# Mutations of a minibinder against a polyamine aminopropyltransferase

The target was a polyamine aminopropyltransferase from Alphaproteobacteria. The binding site consisted mainly of loops, flanked by strands and helices, and mixed charged side chains with aromatic, aliphatic and proline surfaces.

Target sequence: MTRIFSETLHRGYAQTMAIEGDMLADERSSFQHIQIFDTPSVGRVMVLDGNVQITERDEASYSEMLTHLPILETGTVKRVLIIGGGDGAVAEEALKHPDLHVDMCEIDERVVALCKTHLASVHKGVFDHPRFTLHVRDAFDFMREGENRGAFDLIVADRPDPIGPAEVLFRTEFYELLRESLTDTGVVVFQNGVPFFQPEELSGTLAQLRQVFSHSGCYLTVTPTYVGGFMALTWGSRGTALGSAPRHVVEERFRHSTIQTDYYNVDIHAAAFMLPEWIRRLTHR

The binder was an 85-residue minibinder with three helices.

Starting sequence: MSENEREILERLEELEEEALEVLEAIRSGDTESLSESPEELFNKIRIRRSYAFYQGRSIEEEEVVEAKKRVNKTLTEILLLIRAS

A model of the two together, with the target as the first chain:
């Protein structure tokens, strides 16, 4: 009998995947339920609290667009902080750039351990990289330490905050802390969910970013196993706006980097900022 | 109520109880009875809250929605007291 995983994240709407073979991981950490299993269609999958987080087949669009776009747009990134990202996908992509260092704050050590064991195709040994440092701790506490104030050229928030009226105080403090942890030219980028099913998450995050950063916005990627089509990647900048770098500058930086990519190229970089009309309306709320 | 909804509810109720212990200790002036400072405990509860809220973000079950409100209310009260001191 074929076992079926079902994700019911959105009201009245579900996706399913066949589970191939035995569960590779099925355990509860102090923070979440962690499942890892193989599928016939999208490779190995990690599910957190019943929601698909990463698959082998489509992670590149996510991890590459969270890293290469802001790195090549700004051209000044030397230090990266990743909040979450314990699967190692974002860290692996960032470290393709030879001159930068990555700090990761992932509080759930079980995610890291299970991903080390079962998702080597994703992290490609990044946890042992000499320019990588893992911190099993709260990112708020880490960013508050004096040596980490004004320290990062890029922050990637690979775990979006909940958005809602009752949580305004916590979101404001979080966004202000992010700004204070960035260098004068630094940028923060968020995985902000799927606007088709979660439009208020996009508009809410952008409203907060506008209060805290002089430049903010979003760009898009497509991660097929995140139901609803486009995924929004929101950003706030202490420097110049993302999308403002001339195309020939991005082209030269990409050529010089010699990085190998499966999704990112300079055309997709530019196209990511071109919003469907209904998404564009959400950005002006 | 589905198994996922029940599980998220249990996590939220545990967070509420932990937060109420911190809040009561602050209000009674007995923060030395806590295992860590109120700020340290607040931050640990806040993180676990963010995981539960994110993973349950589309749950509309009334008991879960109300539990989220109680956790947020209690944590907000703790934060305001910490900042006032």
């Amino acid at each position: 009998m074929t076992r079926i995983f079902s994700e019911t994240l959105h009201r009245g709407y579900a996706q399913t995947m066949a589970i191939e073979g035995d569960m590779l991981a099925d355990e509860r950490s102090s923070f979440q339920h962690i499942q890892i299993f193989d599928t016939p269609s999208v490779g190995r999958v990690m599910v957190l609290d019943g929601n698909v987080q990463i698959t082998e087949r489509d992670e590149a669009s996510y991890s590459e667009m969270l890293t290469h776009l802001p790195i090549l747009e700004t051209g000044t990134v030397k230090r990266v902080l990743i909040i979450g990202g314990g699967d190692g996908a974002v860290a692996e992509e960032a470290l393709k750039h030879p001159d930068l260092h990555v700090d990761m704050c992932e509080i759930d050590e079980r995610v890291v351990a299970l991903c080390k064991t079962h998702l080597a195709s994703v992290h490609k040994g990044v946890f042992d990289h000499p320019r990588f440092t893992l911190h099993v701790r709260d990112a708020f506490d880490f960013m508050r330490e004096g040596e980490n104030r004004g320290a990062f050229d890029l922050i990637v928030a690979d775990r979006p905050d909940p958005i809602g009226p009752a949580e305004v105080l916590f979101r404001t403090e979080f966004y202000e802390l992010l700004r204070e942890s960035l260098t004068d030219t630094g940028v923060v980028v968020f995985q902000n969910g799927v606007p088709f099913f979660q439009p208020e998450e996009l508009s809410g995050t952008l409203a907060q970013l506008r209060q805290v950063f002089s430049h903010s916005g979003c760009y898009l990627t497509v991660t097929p196993t995140y139901v609803g089509g486009f995924m929004a990647l929101t950003w706030g900048s202490r420097g110049t706006a993302l999308g403002s770098a001339p195309r020939h500058v991005v082209e030269e930086r990409f050529r010089h980097s010699t990085i190998q990519t499966d999704y990112y190229n300079v055309d997709i970089h530019a196209a990511a900022f071109m919003l469907p009309e209904w998404i564009r309306r959400l950005t002006h709320r | 109520m589905s198994e996922n909804e029940r599980e998220i509810l249990e996590r939220l109720e545990e967070l509420e109880e932990e937060a109420l212990e911190v809040l009561e200790a602050i209000r009674s002036g007995d923060t030395e009875s806590l295992s860590e400072s109120p700020e340290e405990l607040f931050n640990k509860i806040r993180i676990r809250r963010s995981y539960a809220f994110y993973q349950g973000r589309s749950i509309e079950e009334e008991e879960v929605v109300e539990a989220k409100k109680r956790v947020n209310k209690t944590l907000t009260e703790i934060l305001l007291l910490i900042r006032a001191s």

All structures were modeled, and every effect on binding is a prediction drawn from them, not a measurement.

Round 1. Binder arginine 11 was changed to glutamine and arginine 83 to tyrosine. Arg11, in helix 1, had hydrogen-bonded to the backbone of target Phe31, and Arg83, in helix 3, had formed a salt bridge with target Glu173. The mutations yielded a binder predicted to grip the target less firmly than the starting design. It could not be placed reliably on the target. Losing the arginines' polar contacts was a plausible cause, but their roles could not be separated.

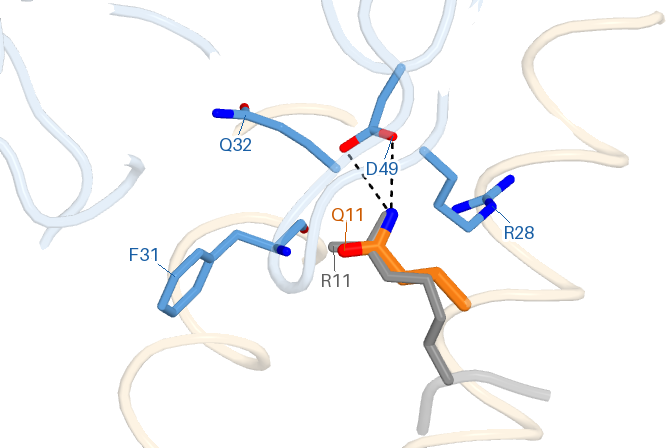
Arginine 11 to glutamine, with the old side chain in gray, the new one in orange, and target Arg28, Phe31, Gln32 and Asp49 in blue. Each close-up shows one of several predicted models, with close polar atoms joined by dashes; the text follows the consensus of the predictions, so the two can differ.

Round 2. Binder glutamine 55, in helix 2, was changed to histidine. The glutamine had rested against target Asp49 and hydrogen-bonded to target Asn51. In terms of predicted binding, the mutation made the binder superior to the starting design, and it was carried forward. His55 kept the Asp49 contact and the backbone hydrogen bond to Asn51, while adding a hydrogen bond to target Gln32 and packing against target Leu48. A compact ring with polar nitrogens probably suited this partly polar pocket.

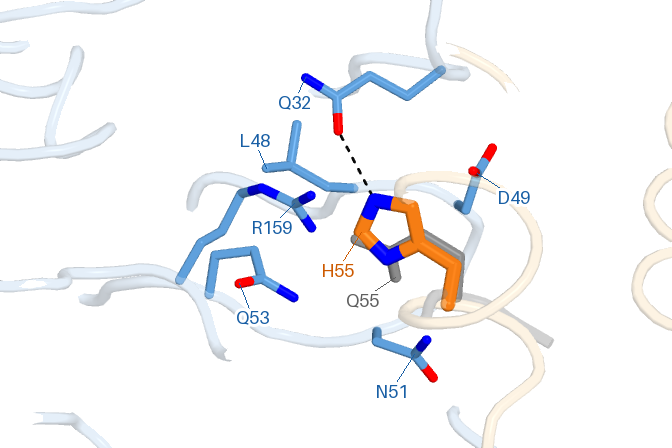
Glutamine 55 to histidine, with target Gln32, Leu48, Asp49 and Asn51.

Round 3. Binder serine 58 was changed to alanine and arginine 83 to isoleucine. Ser58, in the loop after helix 2, had touched target Leu9, and Arg83 had paired with target Glu173. The computed effect was to weaken binding, and neither mutation was kept. Ala58 still touched Leu9, but Ile83 made no lasting contact. Among other shifts, binder Arg46 lost its salt bridge to target Asp138. The missing charge pairs may have explained the decline, although the alanine could have contributed.

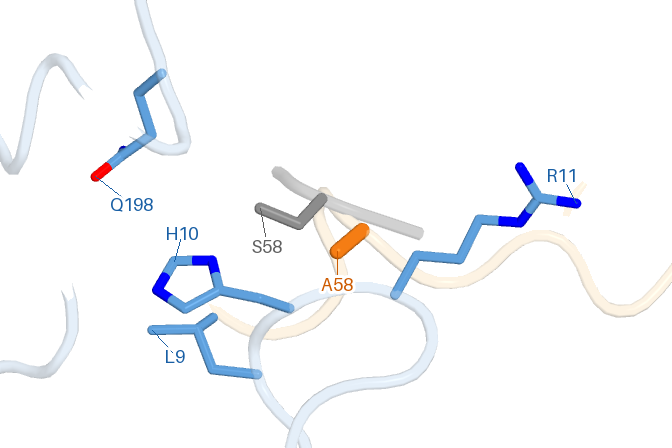
Serine 58 to alanine, with target Leu9, His10, Arg11 and Gln198.

Round 4. Binder arginine 11 was changed to methionine and serine 50 to arginine. Arg11 had bonded to the backbone of target Phe31 and paired with target Asp49, while Ser50, in helix 2, had lain against target Pro162. This pair was predicted to hurt binding greatly and was dropped. No reliable bound arrangement emerged. Methionine could not have replaced the charge pair, and a long cation at position 50 may have been crowded or repelled near target Arg159.

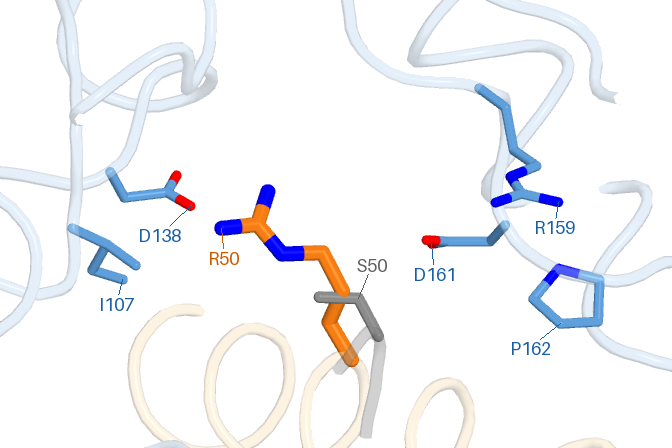
Serine 50 to arginine, with target Asp138, Arg159, Asp161 and Pro162.

Round 5. In helix 2, binder arginine 46 was changed to leucine and arginine 49 to histidine. Arg46 had paired with target Asp138 and lain against target Phe140 and Phe170, and Arg49 had formed a salt bridge with target Glu167. When assessed, the binder outperformed the best design so far in predicted binding, and both mutations were carried forward. Leu46 retained only the Phe170 contact, and His49 grazed target Ile163. Binder Tyr51, Phe53 and His55 gained packing against target Pro160, Ile163 and Gln32, respectively. Closer seating of the helix may have outweighed the lost salt bridges, but this round alone could credit neither mutation.

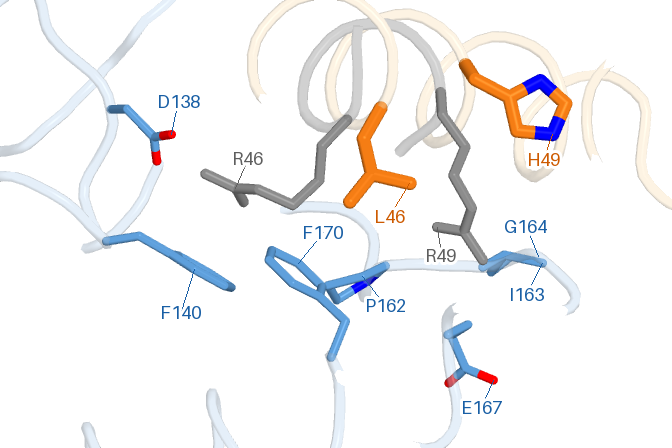
Arginine 46 to leucine and arginine 49 to histidine, with target Asp138, Phe140, Ile163, Glu167 and Phe170.

Round 6. Binder isoleucine 47, in helix 2, was changed to glutamate. The isoleucine had packed against target Ile107. The mutation yielded a binder expected to grip far less firmly than the best design so far, and it was rejected. Glu47 still touched Ile107 and formed a salt bridge with target Arg159, but it sat close to target Asp138. Repulsion between the carboxylates and the cost of burying a charge probably exceeded any gain.

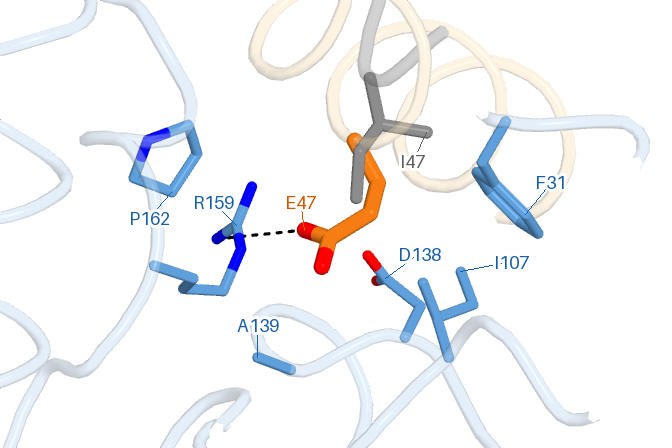
Isoleucine 47 to glutamate, with target Phe31, Ile107, Asp138 and Arg159.

Round 7. Binder asparagine 72, in helix 3, was changed to lysine. The asparagine had rested on target Gly164 and Pro165. In terms of modeled binding, the variant was inferior to the best design so far and was set aside. Lys72 touched only Pro165, suggesting that a short, neutral amide fitted this loop better than a long, charged chain.

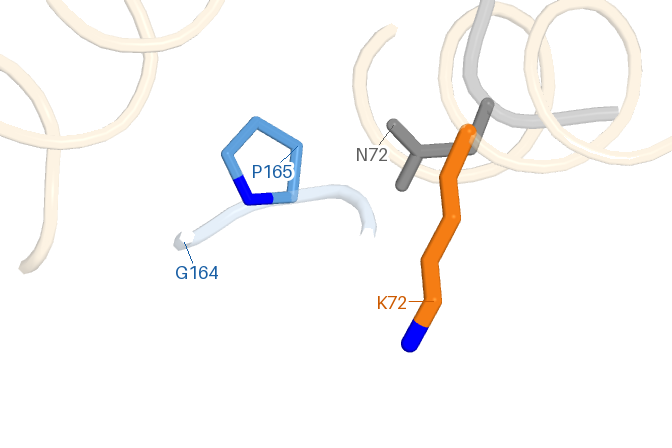
Asparagine 72 to lysine, with target Gly164 and Pro165.

Round 8. Binder tyrosine 51, in helix 2, was changed to phenylalanine. The tyrosine had contacted target Phe31, Gln32 and Pro160. The mutation left predicted binding about as it was, so tyrosine stayed. Phe51 preserved those contacts and added target Ile107, with some repacking elsewhere. The ring therefore appeared to matter more than its hydroxyl.

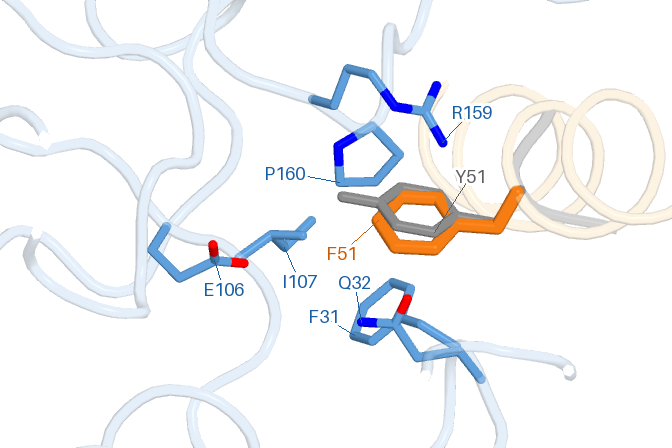
Tyrosine 51 to phenylalanine, with target Phe31, Gln32, Ile107 and Pro160.

Round 9. Binder isoleucine 8 and glutamate 60 were both changed to leucine. Ile8, in helix 1, had only brushed target Asp49, whereas Glu60, in the loop after helix 2, had formed a salt bridge with target Arg11. Together these mutations hurt computed binding severely and were discarded. Leu8 had no persistent contact, and Leu60 touched the target arginine without complementing its charge. The lost salt bridge was a likely cause, although neither mutation was tested alone.

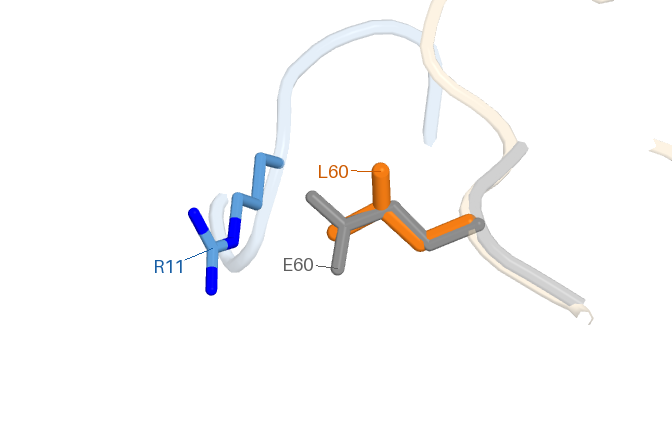
Glutamate 60 to leucine, with target Arg11.

Round 10. Binder histidine 55 was changed to phenylalanine. The histidine had packed among target Gln32, Leu48 and Asp49, with a hydrogen bond to Asp49 and a backbone hydrogen bond to target Asn51. On assessment, predicted binding fell far below that of the best design so far, and histidine was retained. Phe55 contacted target Leu48, Asp49, Asn51, Gln53 and Pro160, but the hydrogen bonds were gone. A ring alone was apparently insufficient in a pocket where both glutamine and histidine had found polar partners.

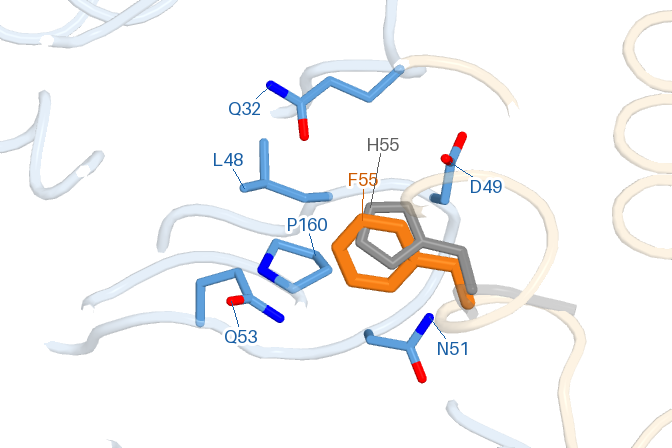
Histidine 55 to phenylalanine, with target Gln32, Leu48, Asp49, Asn51, Gln53 and Pro160.

Round 11. Binder arginine 11 was changed to tryptophan and glutamate 60 to aspartate. The arginine had engaged target Asp49 and the Phe31 backbone, and the glutamate had paired with the target's own Arg11. The resulting binder was predicted to hold the target far less firmly and was not kept. Asp60 preserved its salt bridge. Trp11 lay across target Arg28, Ser30, Phe31 and Gln32 and hydrogen-bonded to Asp49, while binder Glu7 lost its salt bridge to Arg28 and approached the like-charged Asp49. Disruption of this charge network may have been responsible, though the shorter acid could also have mattered.

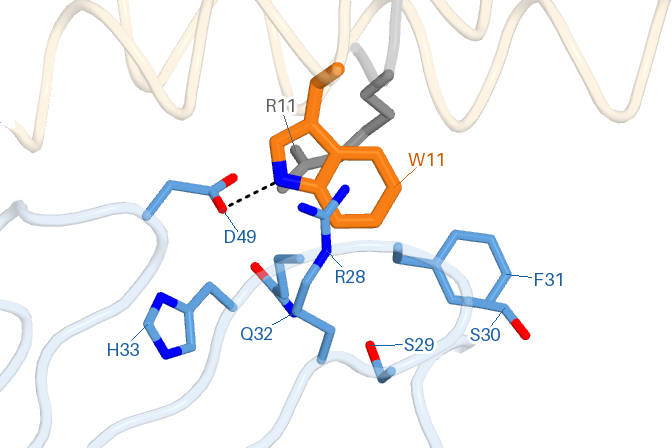
Arginine 11 to tryptophan, with target Arg28, Ser30, Phe31, Gln32 and Asp49.

Round 12. Binder leucine 46, which had contacted target Phe170, was changed back to arginine. In terms of predicted binding, this made the binder superior to the best design so far, and it was carried forward. Arg46 regained the salt bridge to target Asp138 while still lying against Phe170, so it probably served both neighbors better. The result also implied that the gain in round 5 had come from His49.

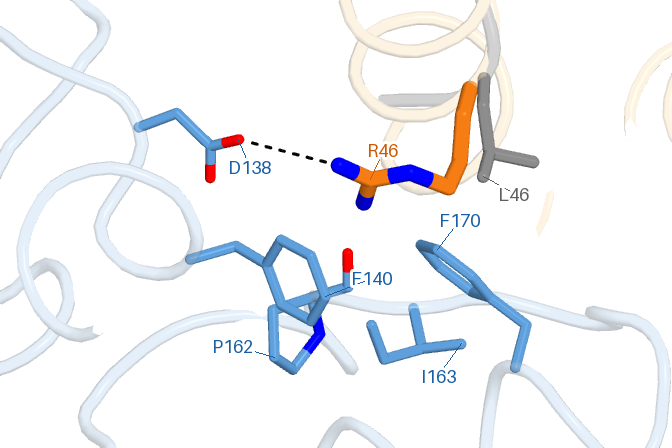
Leucine 46 to arginine, with target Asp138, Phe140 and Phe170.

Round 13. Binder tyrosine 51 was changed to glutamate. In this design the tyrosine had touched target Phe31, Gln32, Ile107 and Arg159. The modeled effect was to weaken binding sharply, and the mutation was rejected. Glu51 formed a salt bridge with Arg159 but packed only against Phe31, and binder His55 lost contact with target Leu48. A charge pair seemingly could not replace the broad packing that either aromatic ring had supplied.

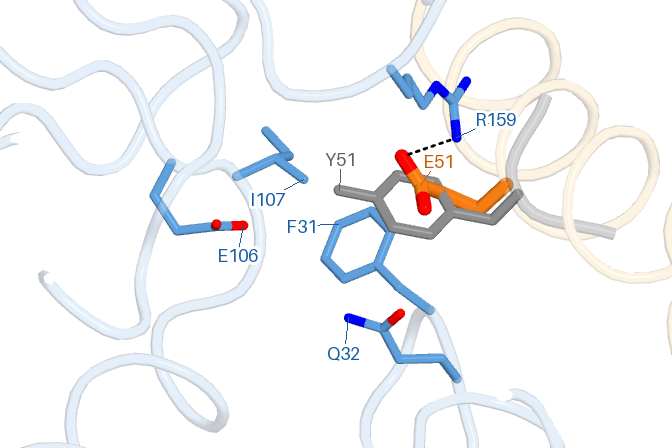
Tyrosine 51 to glutamate, with target Phe31, Gln32, Ile107 and Arg159.

Round 14. Binder serine 58, which had hydrogen-bonded to the backbone of target Leu9, was changed to phenylalanine. This mutation made no clear difference to predicted binding, and serine stayed. Phe58 lay against target Leu9, His10, Phe197 and Gln198, while binder Arg57 and Glu60 lost packing against target Leu9 and Arg11, respectively. Gains and losses along the loop may have canceled.

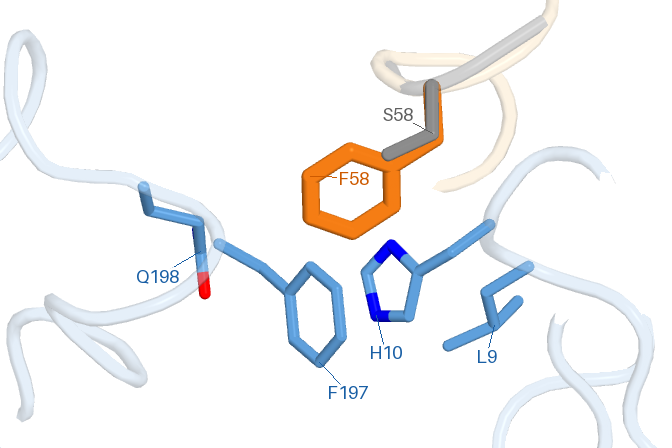
Serine 58 to phenylalanine, with target Leu9, His10, Phe197 and Gln198.

Round 15. Binder tyrosine 54 was changed to valine and arginine 57 to threonine. Tyr54, in helix 2, had rested on target Pro160, and Arg57, in the following loop, on target Leu9. When assessed, the variant underperformed the best design so far in computed binding and was dropped. Val54 scarcely reached target Pro160 and Asp161, and Thr57 hydrogen-bonded to target Glu201 instead of touching Leu9. Either shorter side chain could have cost useful packing.

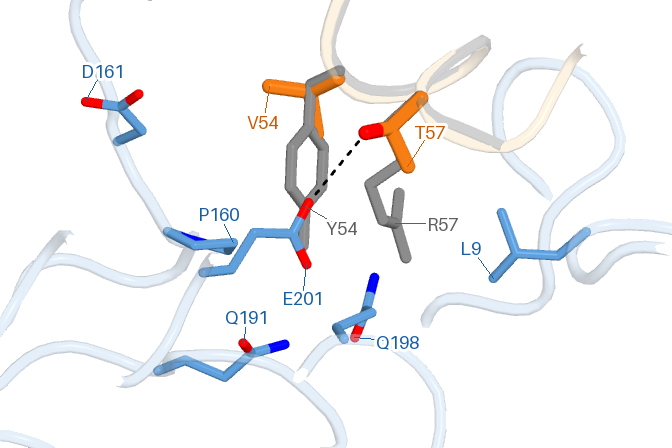
Tyrosine 54 to valine and arginine 57 to threonine, with target Leu9, Pro160, Asp161 and Glu201.

Round 16. Binder arginine 48, in helix 2, was changed to glutamine. The arginine had lain against target Phe31. The mutation yielded a binder expected to grip less firmly than the best design so far, and it was not adopted. Gln48 still touched Phe31 and added a hydrogen bond to the backbone of target Ser30, so the contacts did not explain the decline.

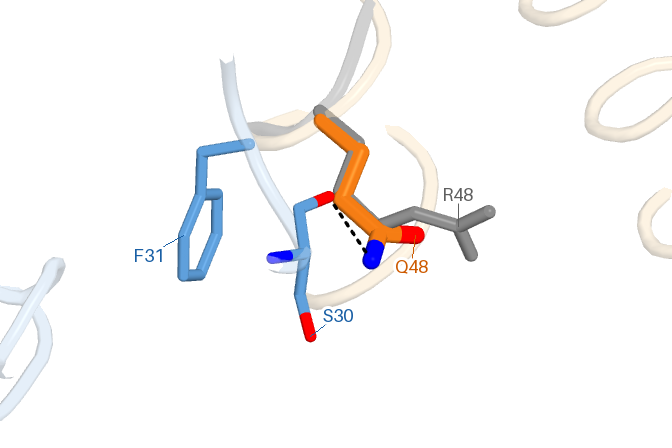
Arginine 48 to glutamine, with target Ser30 and Phe31.

The best design overall was that of round 12, which differed from the start by arginine 49 to histidine and glutamine 55 to histidine. Its predicted binding was far better than that of the starting design, and its interface was modeled with confidence.

Final sequence: MSENEREILERLEELEEEALEVLEAIRSGDTESLSESPEELFNKIRIRHSYAFYHGRSIEEEEVVEAKKRVNKTLTEILLLIRAS

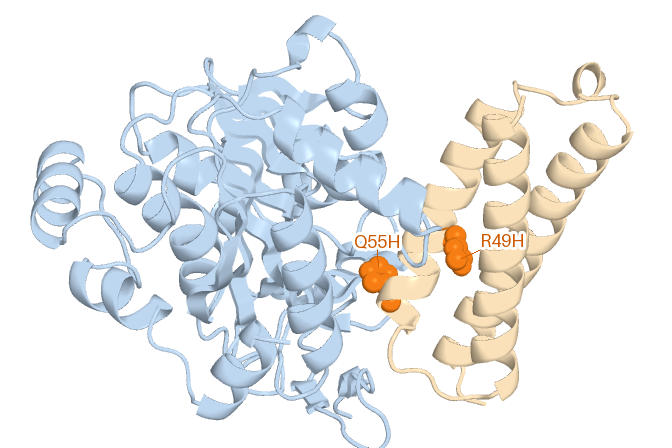
The final complex, with the target in pale blue, the binder in pale orange, and binder His49 and His55 as orange spheres.

For this target, the predictions favored an interface carried by binder helix 2. They preferred arginine at position 46, between target Asp138 and Phe170, nonpolar isoleucine at 47, arginine at 48, and histidine over arginine at 49. Position 51 did best with an aromatic ring against target Phe31 and Gln32, and position 55 with a hydrogen-bonding histidine beside target Asp49. Outside this helix, asparagine was preferred to lysine at 72, and position 58 accepted serine or phenylalanine. Paired mutations gave less certain support for keeping binder Arg11, Glu60 and Arg83 as charge partners, a small residue at 50, and the larger side chains at 54 and 57. Among single mutations, the predictions most strongly disfavored glutamate at 47 or 51, even with a new salt bridge, and a purely nonpolar ring at 55.